Scientist: The target is a Cro/CI family XRE family transcriptional regulator: MFGDRLRSLRENKNLTQQKVADDLNIKRENLSNYERNKREPDYEMLKKLAEYYGVSRSYILGETDKKHYWELNDKDERSIQKDLQKMIDDLSNSDAFAYSKEDGEMDENTKKLLIMSLENSLRIAKEESKKRFTPKKYRK

The starting design is a 67-residue minibinder: MYKYFRIVIENGEDALEGDREAFREFMRSLSERLAKILRERGYSEEAVRRAREAAEEVYLRAVENYQ

Structure prediction before any mutation:
């Protein structure tokens, strides 16, 4: 439940329970209990956890699969697809990608993997860009 | 110079078939081209680094699944 999401968020950042507990000014034991579903965080603790990991409270509670309040909207998706199409066109016209086109055509599975990889990379770049617009009211 | 590789489906996952070094060189070239495009669009070096790491993950998974 919520504990599994907390543990995943911590482990994905390669942080120890002690480090997170120190950063949040709580005992490591309390964090451990939250991650094991032994104790539910109250509203204020949930707010601290969400802010610390950069996710919504709804995500931690399992009410949504969207991790961030700055997640990509429809305009972002259209921008990604436009850039992706431009990259695909460049690949189709470039001799630089001759490594996999002995007969002049890249196989379908390889094309799919490339397209998925490029799309994911564009998403990551866009997401990183949106993190930089954290409102000043969330700082001290 | 003719170099060959392709991605096949093995046990429901993408797997590399062919010249491993050719695939590595191709992914490196793609990563550099991606970085150039992102920098031209004004993305930070951190965003570029994160995007390149994601692209390199494709190589690792395909190579692991071939074996």

How does it sit on the target?

Colleague: Every structure and binding effect here is predicted, not measured. The binder's first strand lies along a target loop and the start of the next helix. Its first helix sets Phe26, Leu30 and Leu34 against nonpolar target residues, including Phe97, Leu91 and Met87. Binder Arg41 and Arg50 form salt bridges with target Asp83 and Glu128, respectively.

Scientist: Does binding get worse or better with Lys3Leu and Ala55His?

Colleague: Most likely neither, so the start remains the working design. In the binder's opening loop, Leu3 rests against target Tyr99, which lysine only grazed. On the second helix, His55 gains a hydrogen bond to target Ser117. Binder Phe26 and Leu30 lose some packing, perhaps offsetting those gains.

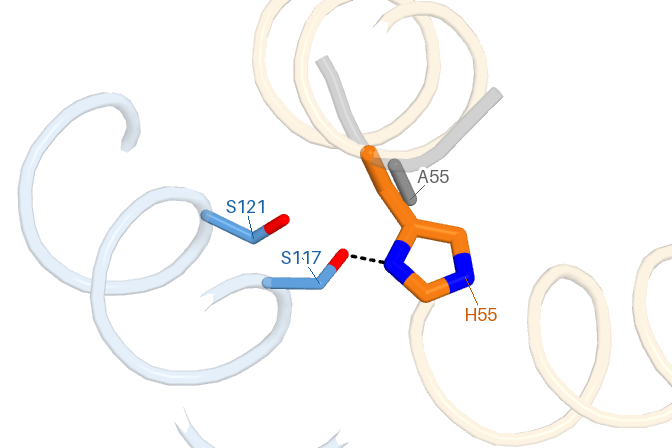
Ala55His beside target Ser117 and Ser121, with the old side chain gray, the new one orange and target residues blue. Only one of the repeated predictions is pictured each time, with dashes for its possible hydrogen bonds; the description keeps to bonds found in a majority of the models.

Scientist: Are Arg6Thr and Ser29Val likely to hurt the interaction?

Colleague: Yes, they likely hurt it. Binder Arg6, on the strand, lies against target Asp107, while Ser29, on the first helix, has no consistent partner. Removing a positive charge near aspartate could be costly, but the variant cannot be placed reliably, and either mutation might be responsible.

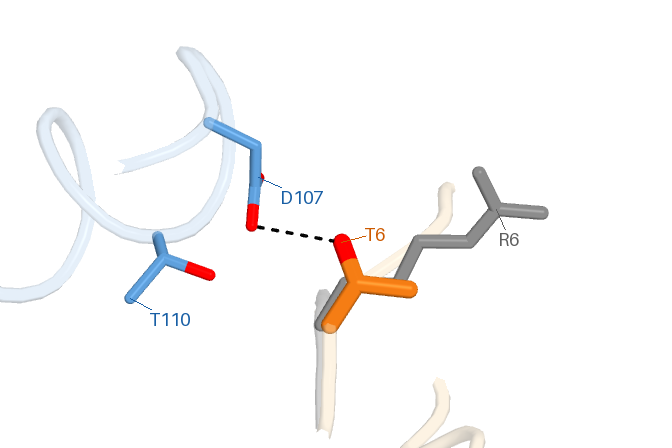
Arg6Thr with target Asp107 and Thr110.

Scientist: What's the verdict on Phe5Leu with Arg41Gln?

Colleague: Unfavorable: much weaker predicted binding, with no dependable pose. Leucine removes the strand's aromatic ring from beside target Tyr99 and Ser100, and neutral glutamine cannot keep the first helix's salt bridge to target Asp83. Either loss could matter.

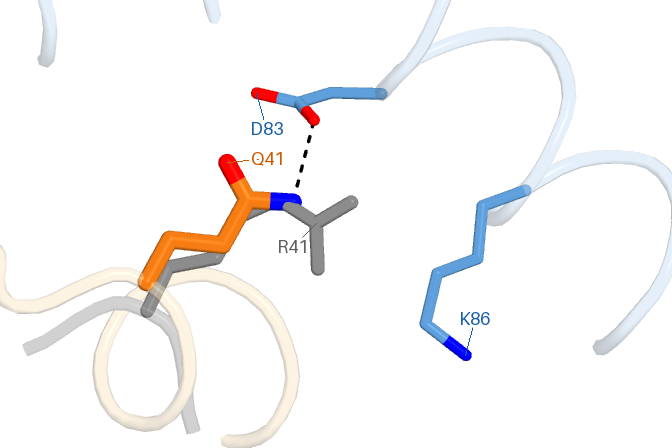
Arg41Gln with target Asp83 and Lys86.

Scientist: Suppose Phe5Tyr and Phe26Trp were introduced. What would happen to binding?

Colleague: It would probably weaken sharply. Binder Phe26 nestles among target Phe97, Met106 and Leu114. Both replacements stay aromatic, yet no clear pose emerges, so the added hydroxyl or the larger ring may fit poorly.

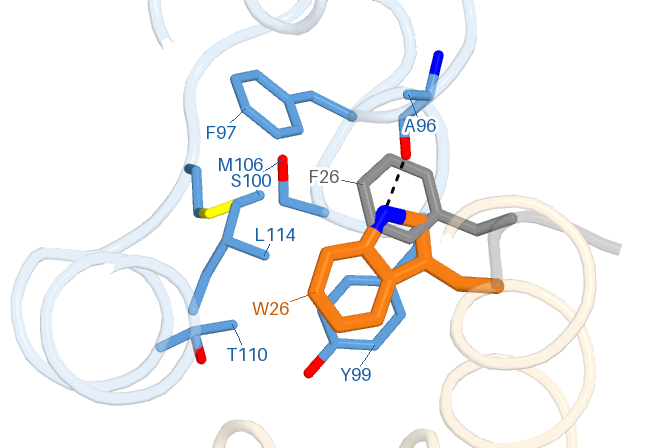
Phe26Trp among target residues including Phe97, Met106 and Leu114.

Scientist: Describe how the Ala55Leu variant binds compared with the working design.

Colleague: It is predicted to bind more tightly, and becomes the working design. Alanine scarcely reaches target Ser117 and Ser121, whereas leucine settles against Ser117 and Leu118. Since the histidine variant brought no gain, nonpolar packing may suit this spot better than hydrogen bonding, though that variant carried another mutation. Binder Tyr4, Phe26 and Arg33 also gain contacts.

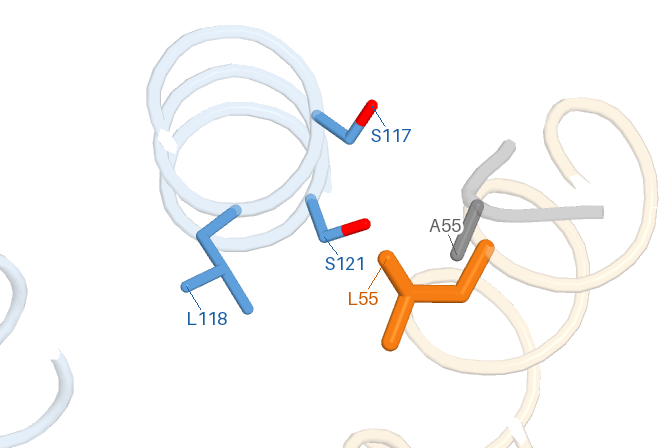
Ala55Leu with target Ser117, Leu118 and Ser121.

Scientist: Is binding worse or better with Tyr4Trp and Phe5Ala?

Colleague: Much worse, most likely. In the working design, binder Tyr4 leans on target Lys101 and Glu102, while Phe5 both packs against target Tyr99 and shares a backbone hydrogen bond with it. Enlarging one ring and deleting the other may unseat this stretch, but the variant's placement is uncertain.

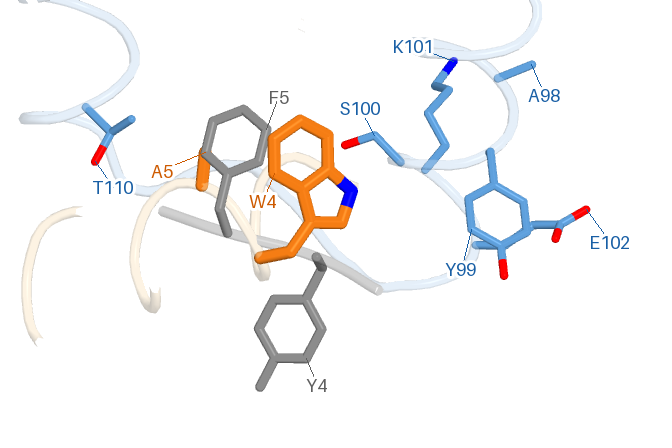
Tyr4Trp and Phe5Ala with target Ala98 through Glu102 and Thr110.

Scientist: Would Phe5Val with Arg50Met hurt the interaction?

Colleague: Yes, probably severely. Binder Val5 loses the contacts with target Tyr99 and Ser100 and only brushes Thr110, while binder Tyr4 loses its packing too. On the second helix, Met50 meets target Ile124 and Glu128 but cannot form a salt bridge. With two regions disturbed, the cost cannot be assigned.

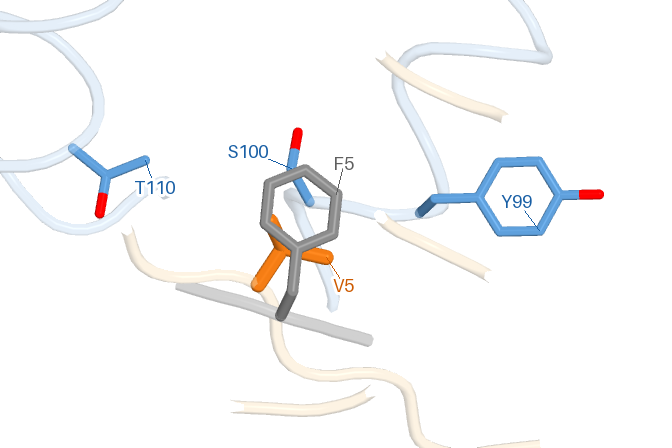
Phe5Val with target Tyr99, Ser100 and Thr110.

Scientist: What's the binding verdict on Tyr4Lys and Tyr43Leu?

Colleague: Unfavorable: binding is expected to be far weaker. Binder Tyr43, between the helices, covers target Ala125, Lys126 and Ser129 and hydrogen-bonds to Lys126. Leucine has neither its ring nor its hydroxyl, and binder Lys4 could repel target Lys101. Without a reliable pose, both explanations are tentative.

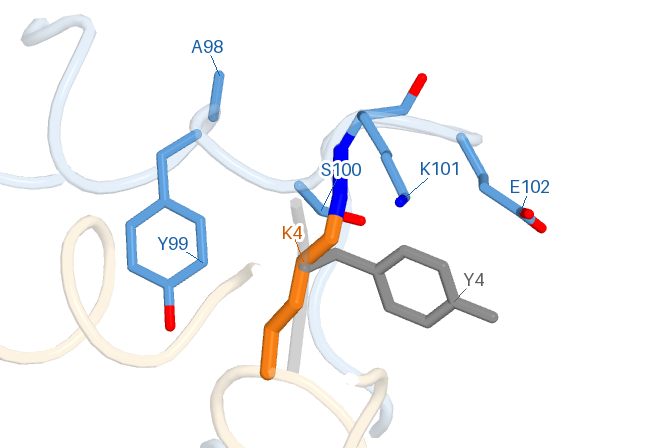
Tyr4Lys with target Ala98 through Glu102.

Scientist: What would happen if Lys3Arg and Arg50Lys were introduced?

Colleague: Binding would likely improve, and both join the working design. Binder Lys50 keeps the salt bridge to target Glu128 and also packs against it, though it remains near the positive Lys131. Binder Arg3 only skims the target loop. Binder Phe5 gains target Met106 but loses its Ser100 contact and backbone hydrogen bond. These mixed changes single out neither mutation.

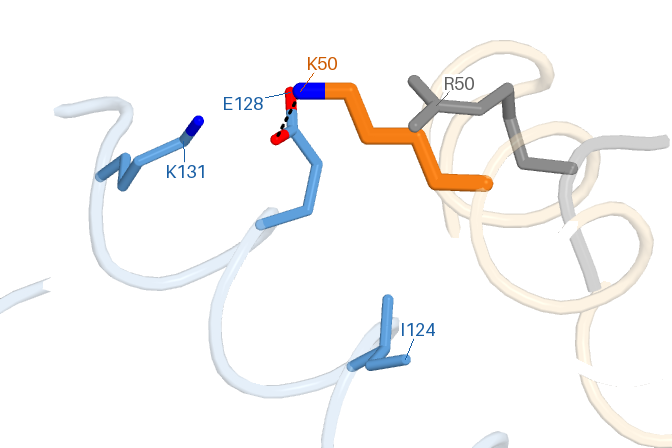
Arg50Lys with target Ile124, Glu128 and Lys131.

Scientist: How does a variant with Met1Ser and Val58Phe compare with the working design?

Colleague: It is predicted to bind far more weakly. On the binder's second helix, Phe58 reaches target Leu113 and Leu114 as well as Ser117, which valine already touched. Binder residue 1 has no stable contact either way. Apart from binder Tyr4 losing target Ser100, the contacts offer little explanation.

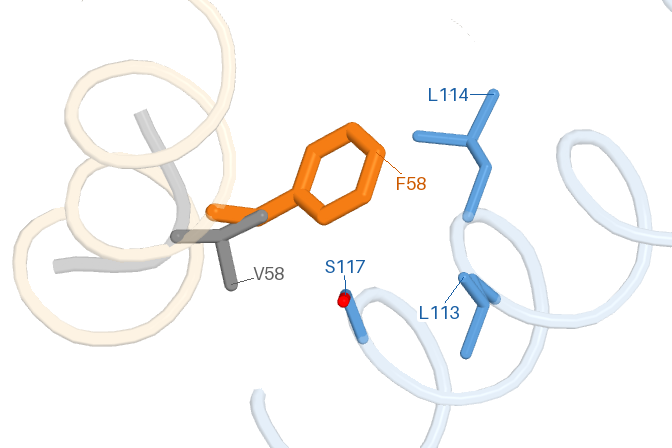
Val58Phe with target Leu113, Leu114 and Ser117.

Scientist: Does binding get worse or better with Met1Ser alone?

Colleague: Much worse, most likely, and the pose becomes uncertain. Binder Met1 has no lasting partner on the target, so contacts don't explain it. It does mean the previous drop cannot be pinned on Val58Phe.

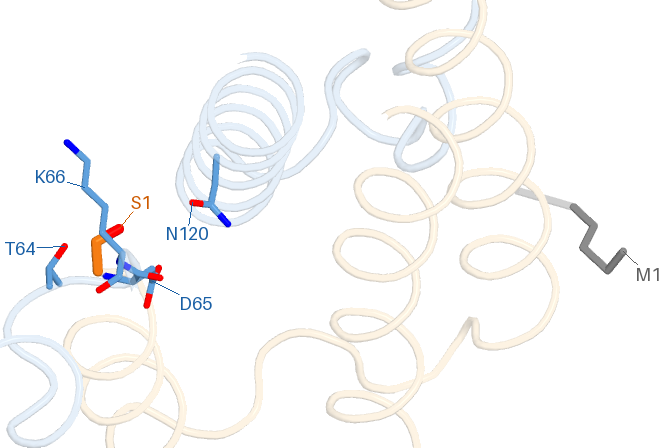
Met1Ser, laid onto the earlier design's pose, with target Thr64, Asp65, Lys66 and Asn120.

Scientist: Is Ala47Ile likely to hurt the interaction?

Colleague: No, it probably stays about the same, so alanine is kept. On the binder's second helix, isoleucine retains target Ala125 and Glu128 and extends to Ser129 and Arg132, while binder Glu46 loses contact with Glu128. There seems to be room for bulk here, but little reward.

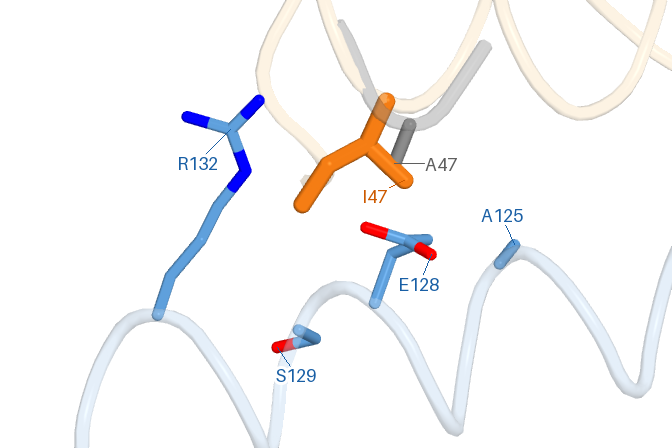
Ala47Ile with target Ala125, Glu128, Ser129 and Arg132.

Scientist: What's the verdict on Ile37Phe?

Colleague: Indifferent: no real change is predicted, and isoleucine stays. From the binder's first helix, the ring keeps target Asp83, Lys86 and Met87 and adds Leu122. But binder Leu34 loses that same Leu122, and binder Tyr43 and Leu55 shed some packing, suggesting an even trade.

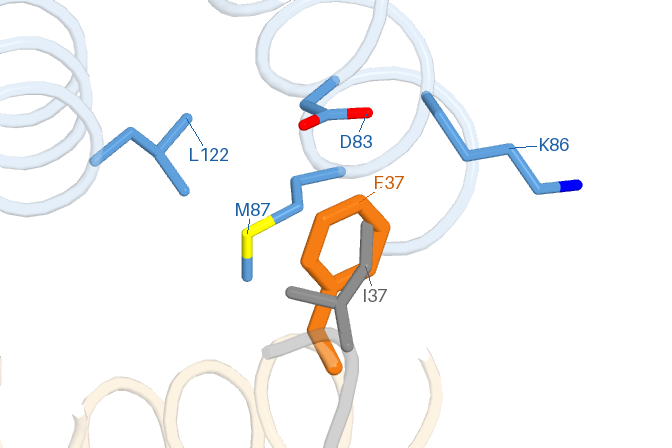
Ile37Phe with target Asp83, Lys86, Met87 and Leu122.

Scientist: Suppose the binder carried Arg33Lys. What would happen?

Colleague: Binding would probably weaken. Both side chains reach from the first helix to target Leu91, but only arginine hydrogen-bonds to target Ser94. The charge is unchanged, so arginine's reach and hydrogen-bonding geometry seem to be what counts.

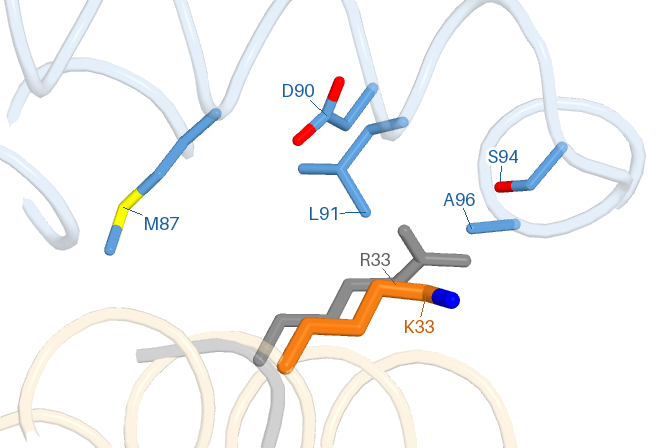
Arg33Lys with target residues including Asp90, Leu91 and Ser94.

Scientist: Describe how Phe26Glu with Glu46Asn compares with the working design.

Colleague: Its modelled binding is far weaker, with no trustworthy pose. Binder Phe26 sits among target Ala96, Phe97, Tyr99, Met106 and Leu114, a largely nonpolar patch where burying a charge should be costly. That could outweigh any relief from removing binder Glu46's negative charge near target Glu128, though neither mutation is seen alone.

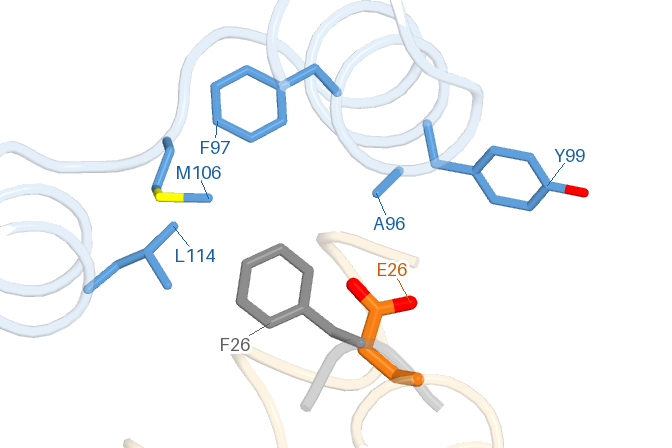
Phe26Glu with target Ala96, Phe97, Tyr99, Met106 and Leu114.

Scientist: Is binding worse or better with Met1Ser and Tyr2Arg?

Colleague: Better, most likely, and both are carried forward. Binder Ser1 has no regular contact. Where binder Tyr2 rested on target Lys101, Arg2 lightly touches Ser100, Glu102 and Asp103. Because Met1Ser alone fared badly, Tyr2Arg appears to make the difference, perhaps through attraction to those acidic residues, although such faint contacts are thin evidence.

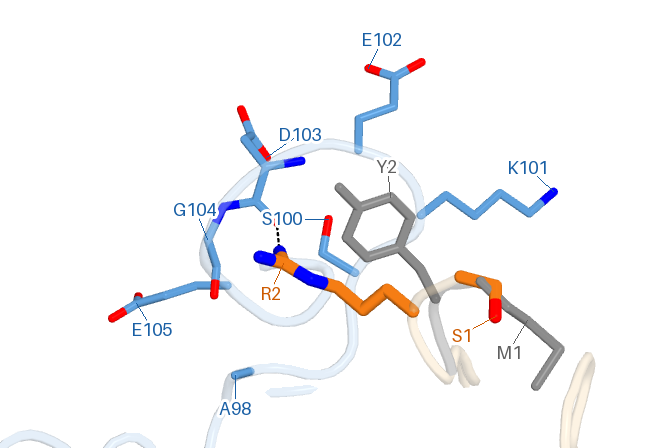
Tyr2Arg and Met1Ser with target residues including Ser100, Lys101, Glu102 and Asp103.

Scientist: Which design ranks best overall?

Colleague: That one, carrying Met1Ser, Tyr2Arg, Lys3Arg, Arg50Lys and Ala55Leu: SRRYFRIVIENGEDALEGDREAFREFMRSLSERLAKILRERGYSEEAVRKAREALEEVYLRAVENYQ

Its predicted binding is far better than the start's, and its interface is modelled with confidence.

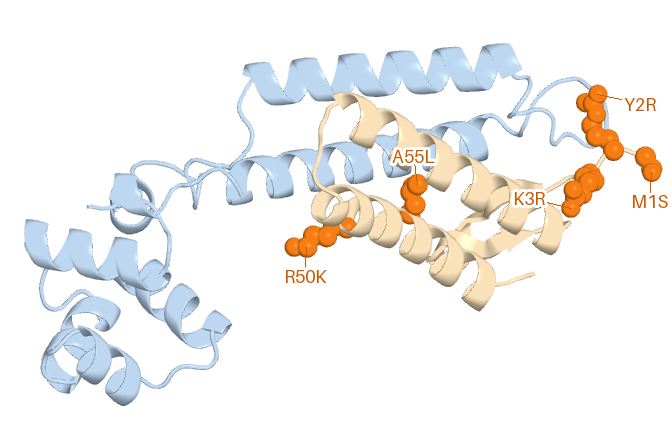
The whole final complex, with the target pale blue, the binder pale orange and side chains that differ from the start as orange spheres.

Scientist: So what does this target want from a binder?

Colleague: The predictions favor aromatic residues against the target loop, namely binder Tyr4, Phe5 and Phe26, and Tyr43 beside target Lys126. Every variant replacing one of them fared far worse, though always with two mutations at once. Along the target helices, they favor nonpolar packing from binder Leu30, Leu34, Ile37 and Leu55, with the clearest evidence for Leu55.

Around that core, they favor binder Arg33 for target Ser94, positive side chains at binder positions 41 and 50 for target Asp83 and Glu128, and binder Arg2 near the loop's acidic residues. They argue against a charge at binder position 26, lysine at 33, and Met1Ser without Tyr2Arg. Extra bulk at binder positions 37 and 47 is tolerated but brings no predicted gain.